# Shaping a minibinder against a bacterial DNA repair methyltransferase

An arginine, long and positively charged, stands beside a run of tyrosines on one helix of the target, a bacterial methylated-DNA--[protein]-cysteine S-methyltransferase.

Target sequence: MKTDTQALTFQQKIYWLVKQIPVGRVATYGQIAALCGWPRHARYVGYALYQVAPNSDIPWHRVVNAQGKISYAPQRQGTDELQRWRLEAEGIIFEAGDRINLRRYQWQPSVIVDELLIATETSAVG

The starting design was a 71-residue minibinder with three helices and a long terminal loop.

Starting sequence: ESEAERERGRRLFLEALERASPYMSERRREEDLEMFKGASAEDYREASRMISEVYRPGASFSFFDDEDDEQ

Structure prediction before any mutation:
Amino acid sequence: MKTDTQALTFQQKIYWLVKQIPVGRVATYGQIAALCGWPRHARYVGYALYQVAPNSDIPWHRVVNAQGKISYAPQRQGTDELQRWRLEAEGIIFEAGDRINLRRYQWQPSVIVDELLIATETSAVG
Amino acid sequence: ESEAERERGRRLFLEALERASPYMSERRREEDLEMFKGASAEDYREASRMISEVYRPGASFSFFDDEDDEQ
């Protein structure tokens, strides 16, 4: 009778975490991977978000690379321009070299998010 | 899901890792084996697809390697 996040696939955990990123903030692919409990697996965060439809309610546009730059996906022409537009509409200002200042804009997850992940792991042991 | 379904998924995952090996360091291969140890059948099938897309000629996911593996 598992109804919590422990029953989620790896991909579903990524989508759940990305939905927690506030408007006007960004996260890195490595940050999301670490929050899922799988550091050094940022590449799979990128793949999972690449599968999201551009018009989805999952805010894939709020995830950027460790340099604060948009990652380009050739198979989805125009999504890099859409991502920039959405971030700018949320108040994010790109610096020279199309870089986002992560000190200013990087999401700082709350203790509640960390506690949810811990409680899910504890519940799954039962 | 059944044990048989999980074993079939695991075989697909291992086959994907084998095909990826020219493009994947031994350290990363070991990390993926550990990450998906005991995974569900659906997780294994999804991992197989992810590995196949990330580790192919001309893949556009190289930025994630830099972030994930600074050395």

The structures and outcomes described here were all predicted by computation, and none was tested in an experiment. Each candidate was made by mutating the running best, initially the starting design, which could not be placed on the target with confidence. Mutations always refer to binder residues.

## 1. E53->S and S60->L

E53->S and S60->L yielded a binder predicted to be about equivalent to the running best. In helix 3, the short S53 only grazed target Q51, while L60 in the loop found no lasting partner. A leucine helps mainly when it is buried, which may be why this one added nothing evident. Neither mutation was kept.

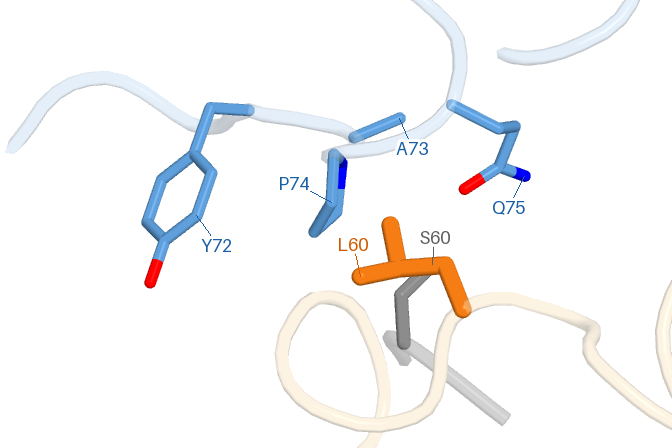
S60->L with target Y72, A73, P74 and Q75, showing the old side chain in gray, the new one in orange and target residues in blue. The close-ups each come from a single predicted structure, whose polar contacts are dashed; a bond that most other predictions lack is treated as absent in the text.

## 2. M35->R, E42->R, E53->Q and R56->L

Together, M35->R, E42->R, E53->Q and R56->L made predicted binding weaker. Helix 2 exchanged a hydrophobic methionine for a charge, helix 3 lost two acids and gained an arginine, and the loop lost an arginine. The net shift toward positive charge may have suited a site bearing target R40 and R43 poorly, but there was no reliable complex to check. The set was discarded.

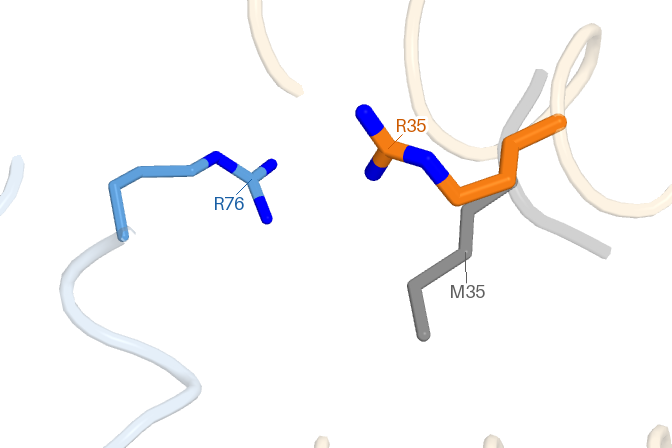
M35->R with target R76, the old binder overlaid on the new pose.

## 3. R10->Y, E53->S, V54->I and S60->L

With R10->Y, E53->S, V54->I and S60->L in place, modelled binding was about the same as for the running best. This candidate added an aromatic ring in helix 1 and a slightly larger branched side chain in helix 3 to the first candidate's pair. Its position on the target was uncertain, and the starting design stayed.

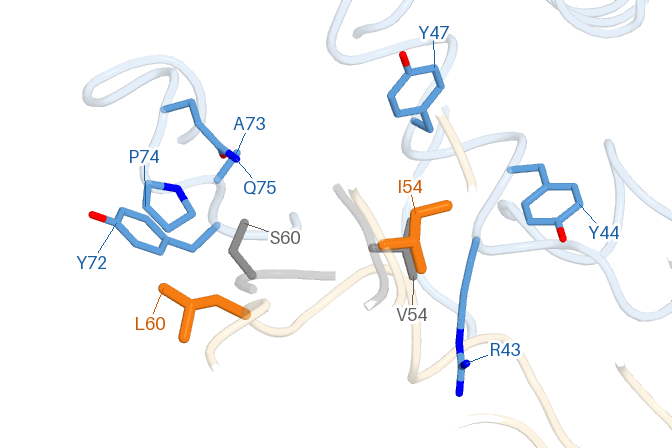
V54->I and S60->L with target R43, Y44, Y47 and Y72 through Q75.

## 4. M35->Y and D65->W

Following M35->Y and D65->W, the binder was expected to hold the target about as tightly as the running best. Both mutations introduced large rings, one in helix 2 and one in the loop. Rings offer broad packing surfaces, but no well-defined interface emerged, and neither was retained.

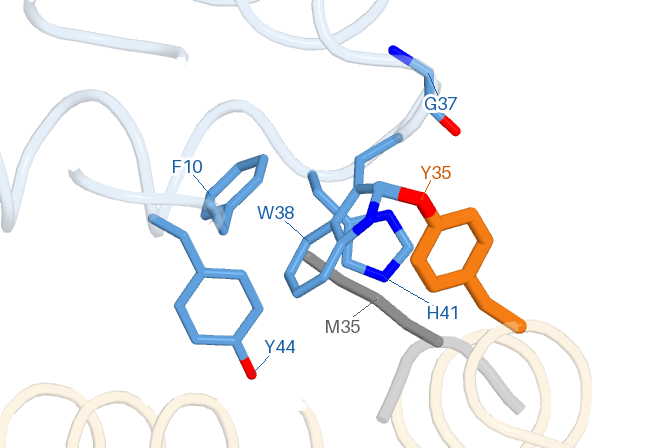
M35->Y with target F10, W38, H41 and Y44.

## 5. R28->W and E53->M

The variant carrying R28->W and E53->M was predicted to perform on par with the running best. Helices 2 and 3 each traded a charged side chain for a hydrophobic one, leaving the net charge unchanged. The extra nonpolar surface did not settle the binder into a credible orientation, and the pair was dropped.

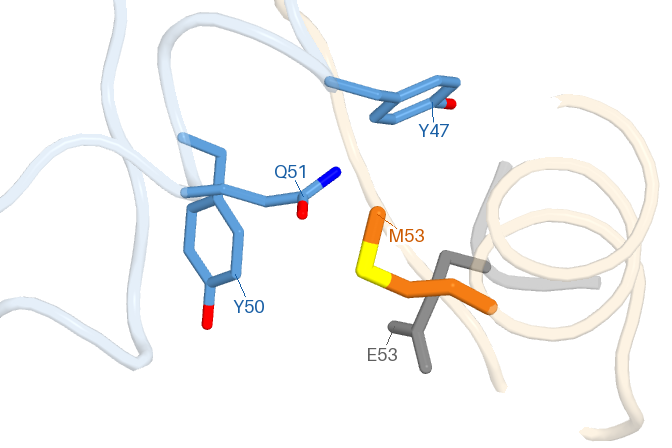
E53->M with target Y47, Y50 and Q51.

## 6. E53->S, V54->S, S62->P and E67->D

For E53->S, V54->S, S62->P and E67->D, the computed result was essentially no change in affinity. The serines trimmed the end of helix 3, while the loop gained a rigid proline and a shorter acid. With no trustworthy contacts, it was unclear whether these changes were silent or offset one another. None was carried forward.

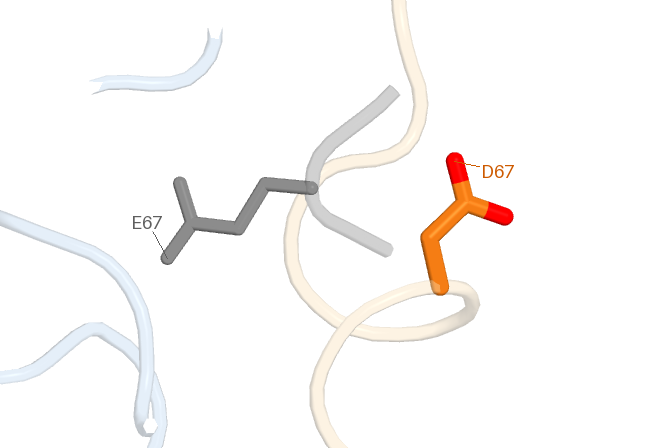
E67->D, the old binder overlaid on the new pose, with no target residue near enough to draw.

## 7. E46->K, M50->K, E53->K and F64->D

Applied to this binder, E46->K, M50->K, E53->K and F64->D yielded looser predicted binding. Three lysines now lined one face of helix 3, and hydrophobic side chains disappeared from position 50 and from loop position 64. Repulsion from the target's arginines and lost packing were both plausible causes, though the geometry was too uncertain to choose between them. The running best was unchanged.

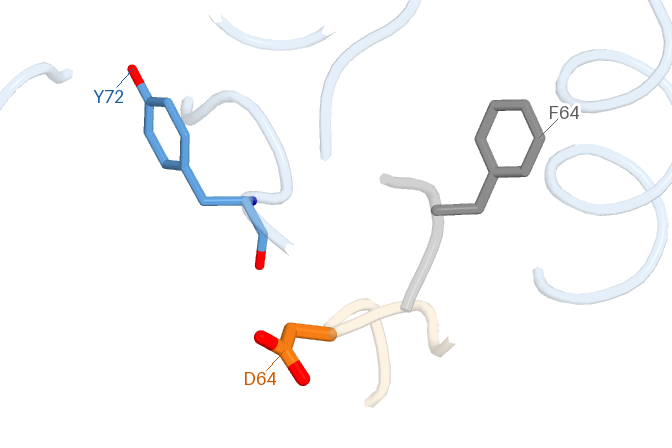
F64->D with target Y72, the old binder superimposed on the new pose.

## 8. M50->I, I51->L, R56->N and D65->W

M50->I, I51->L, R56->N and D65->W made no appreciable difference to modelled binding. The helix 3 mutations altered shape while preserving hydrophobic character, and the loop mutations removed one charge of each sign. The binder still lacked a clear placement, and the mutations were set aside.

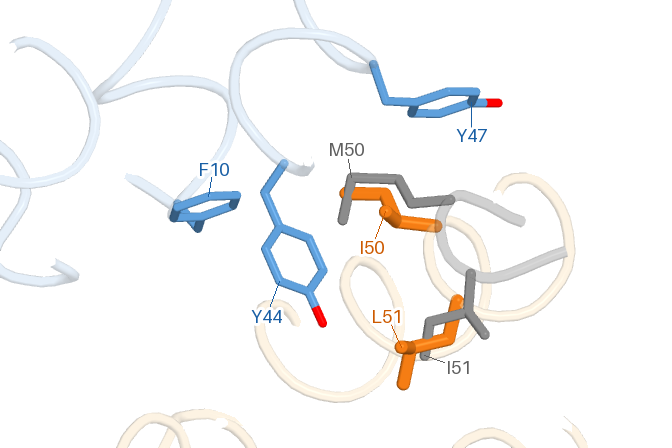
M50->I and I51->L with target F10, Y44 and Y47.

## 9. E31->V, E46->V, F61->A and D68->S

With E31->V, E46->V, F61->A and D68->S in place, predicted binding was weaker than for the running best. Three acids and a loop aromatic were removed, and helices 2 and 3 each received valine, whose branching near the backbone tends to disfavor a helix. Any of these could have contributed, and no dependable contacts explained the loss. The candidate was rejected.

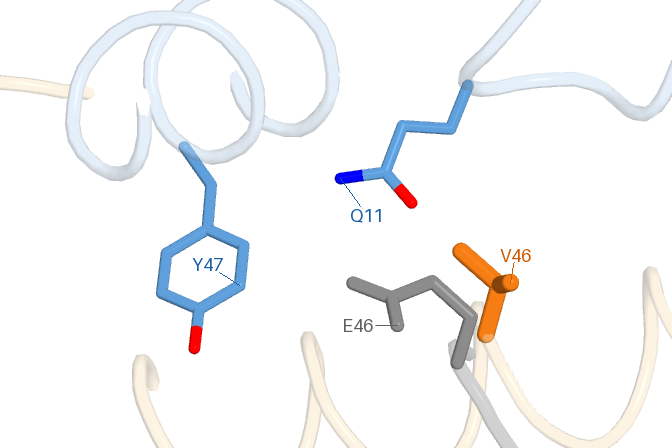
E46->V with target Q11 and Y47.

## 10. E31->D and E53->T

After E31->D and E53->T, the binder was expected to bind about as tightly as the running best. Aspartate kept the negative charge in helix 2 on a side chain one carbon shorter, while threonine removed a charge from helix 3. The binding mode remained unresolved, and neither mutation was adopted.

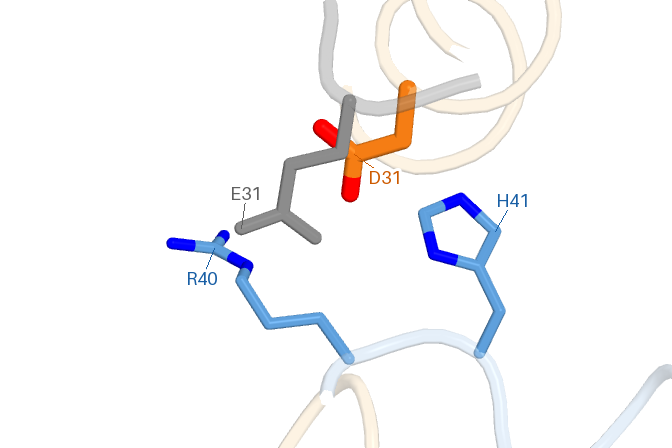
E31->D with target R40 and H41.

## 11. E31->D, E46->Q, Y55->V and F63->P

The variant with E31->D, E46->Q, Y55->V and F63->P performed on par with the running best in the predictions. Its helical changes were mild, but its loop lost two rings. Because neither design had a convincing interface, this tolerance said little about what those rings could contribute. The starting design remained the running best.

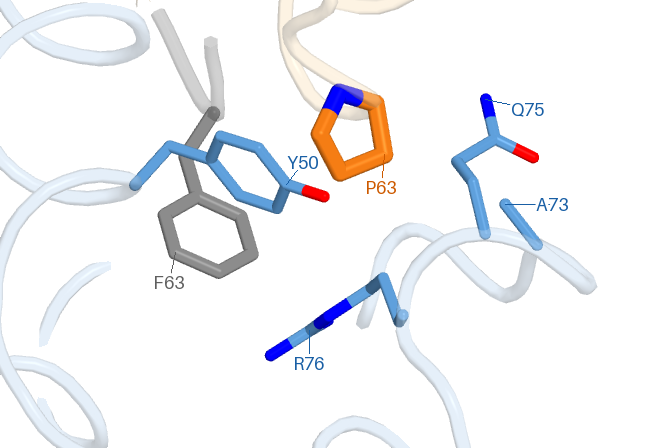
F63->P with target Y50, A73, Q75 and R76, the old binder overlaid on the new pose.

## 12. R27->P, I51->V, Y55->F and R56->K

R27->P, I51->V, Y55->F and R56->K brought no clear change in computed affinity. Apart from the proline in helix 2, these were conservative swaps: a smaller hydrophobe in helix 3, then a lost hydroxyl and a different basic group in the loop. No contacts could be assigned with confidence, and nothing was kept.

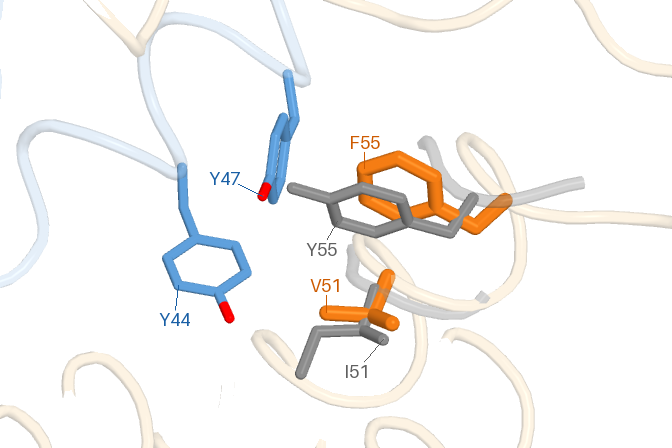
Y55->F and I51->V with target Y44 and Y47, the old binder superimposed on the new pose.

## 13. M50->F and D68->E

M50->F and D68->E yielded a binder predicted to be tighter. Where the starting design had no settled placement, F50 in helix 3 now rested against target R43, Y44 and Y47. A flat, rigid phenyl ring is well suited to tyrosine rings and the nonpolar stem of an arginine, and it gives up less flexibility on binding than methionine does.

E68 in the loop made no consistent contact, so F50 was the likelier cause, although it was never tried alone. That reading fitted the earlier sets, in which isoleucine at position 50 accompanied no gain and lysine a loss. Both mutations entered the new running best.

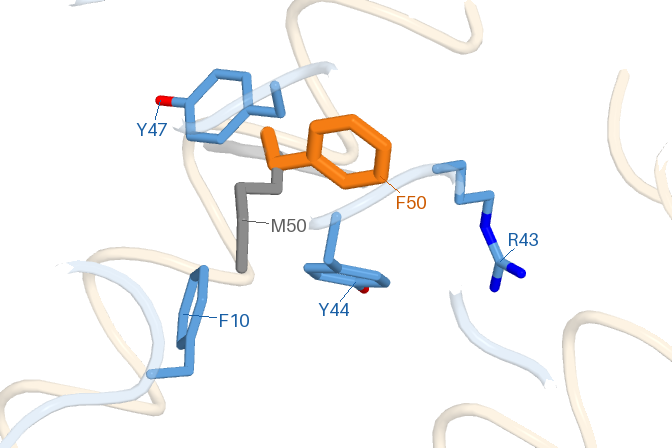
M50->F with target F10, R43, Y44 and Y47.

## 14. E31->D and S62->E

E31->D and S62->E left predicted binding about the same. In helix 2, D31 preserved the packing against target R40 and the backbone hydrogen bond to target H41, but lost the salt bridge that E31 had made with R40. In the loop, S62 had hydrogen-bonded to the backbone of target Y72, whereas E62 merely brushed target S71 and Y72. A new hydrogen bond between binder E53 and target Y47 may have offset these losses. Candidate 13 remained the running best.

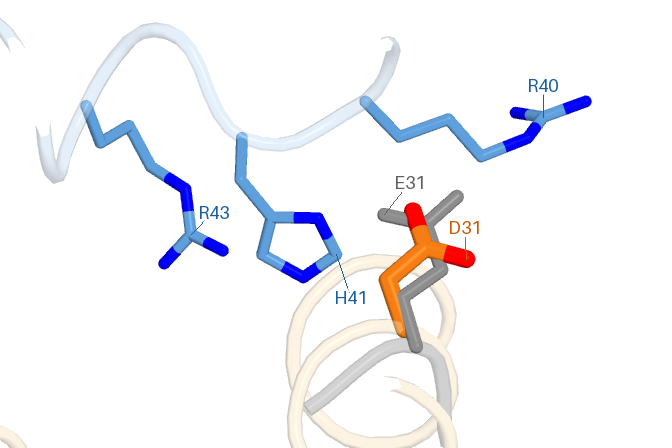
E31->D with target R40, H41 and R43.

## 15. E31->D, D32->Y, F61->Y and F63->E

With E31->D, D32->Y, F61->Y and F63->E in place, modelled binding was far stronger than for the running best. The binder shifted on the target. In helix 2, D31 this time kept both the packing and the salt bridge with target R40, though not the backbone hydrogen bond to target H41. D32 had formed a salt bridge with target R43 and both packed against and hydrogen-bonded to target Y44; Y32 instead leaned on H41.

In the loop, F61 had only skimmed target Q75, but Y61 lay against target R43 and Y47. Position 63 gave up its packing on target Y50 and, as glutamate, hydrogen-bonded to the backbone of target Y72.

Unmutated residues took over the vacated partners: binder F64 met target Y50, and binder D65 paired with target R43. Binder R28 moved away from R43, losing packing and a like-charge encounter, but approached the equally positive target R40. The gain probably reflected this broad rearrangement, and no single mutation could be credited. All four were carried forward.

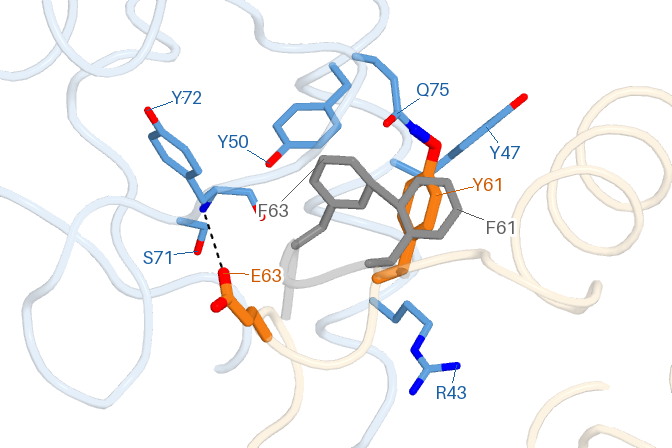
F63->E and F61->Y with target R43, Y47, Y50, S71, Y72 and Q75, the old binder overlaid on the new pose.

## 16. R28->N and D69->L

Following R28->N and D69->L, the binder was expected to hold the target far less tightly. Despite their like charges, R28 in helix 2 had hydrogen-bonded to the backbone of target R40; the shorter N28 packed against target H41 instead. Loop residue D69 had also rested on R40, while L69 found no stable partner.

The binder shifted, and its D31 gained packing with target W38 and H41 and a hydrogen bond to H41. However, binder F36 lost target F10, and binder D43 lost both its packing on target T9 and its hydrogen bond to the F10 backbone. Releasing the contacts around R40 may thus have dislodged a distant part of the interface, though the two mutations were not separated. Candidate 15 stayed the running best.

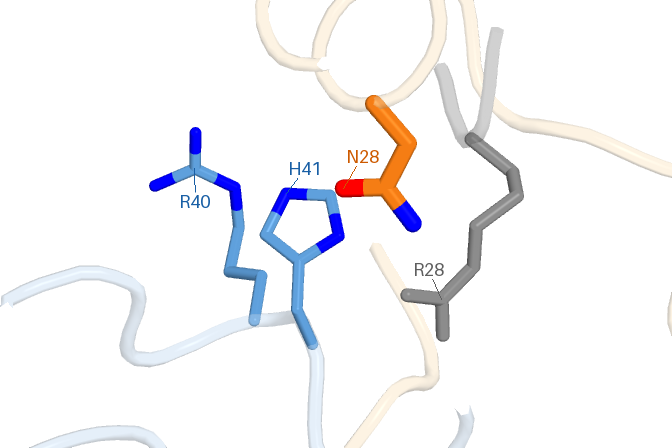
R28->N with target R40 and H41.

## 17. E46->Q and Y61->F

The variant with E46->Q and Y61->F was predicted to perform better than the running best. In helix 3, Q46 retained the packing of E46 against target Q11 and added a hydrogen bond to it, plausibly because an amide can donate as well as accept. The same mutation had brought no evident gain in candidate 11, which lacked a defined interface.

Back as phenylalanine, loop residue 61 stayed on target R43 but exchanged target Y47 for Y50, while binder E53 gained a hydrogen bond to Y47. Either mutation could have supplied the improvement, and both were kept.

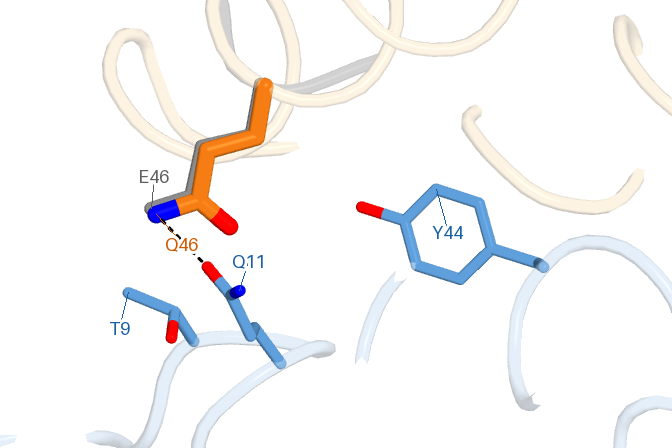
E46->Q with target T9, Q11 and Y44.

## What the target wanted from a binder

Candidate 17 was the best overall, with a confidently modelled interface and far better predicted binding than the start. Its net mutations were E31->D, D32->Y, E46->Q, M50->F, F63->E and D68->E.

Final sequence: ESEAERERGRRLFLEALERASPYMSERRREDYLEMFKGASAEDYRQASRFISEVYRPGASFSEFDDEEDEQ

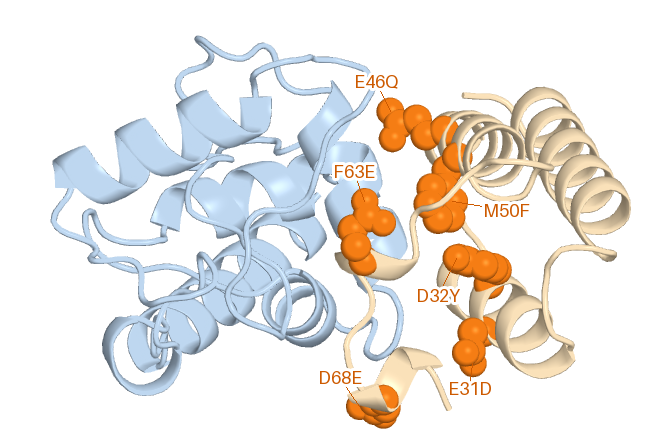
The whole final complex, with the target in pale blue, the binder in pale orange and side chains that differ from the start as orange spheres.

The predictions favored an aromatic, hydrophobic center. Binder F50 lay against target R43, Y44 and Y47, supported by binder V54 and Y55. The loop rings F61 and F64 covered target R43 and Y50. From helix 2, M35 and F36 met target F10 and Y44, and Y32 met target H41.

Around that center they favored matched polar groups: acids at binder positions 31 and 65 for target R40 and R43, an amide at 46 for target Q11, and hydrogen-bonding side chains at 28, 43 and 53 for the target's R40 backbone, F10 backbone and Y47, respectively.

They disfavored sets that put charges at the binder's hydrophobic positions 35, 50 and 64, stripped the ring from 61 along with several acids, or replaced R28 and D69 together. Since every candidate combined mutations, these cautions applied more firmly to the combinations than to any one residue.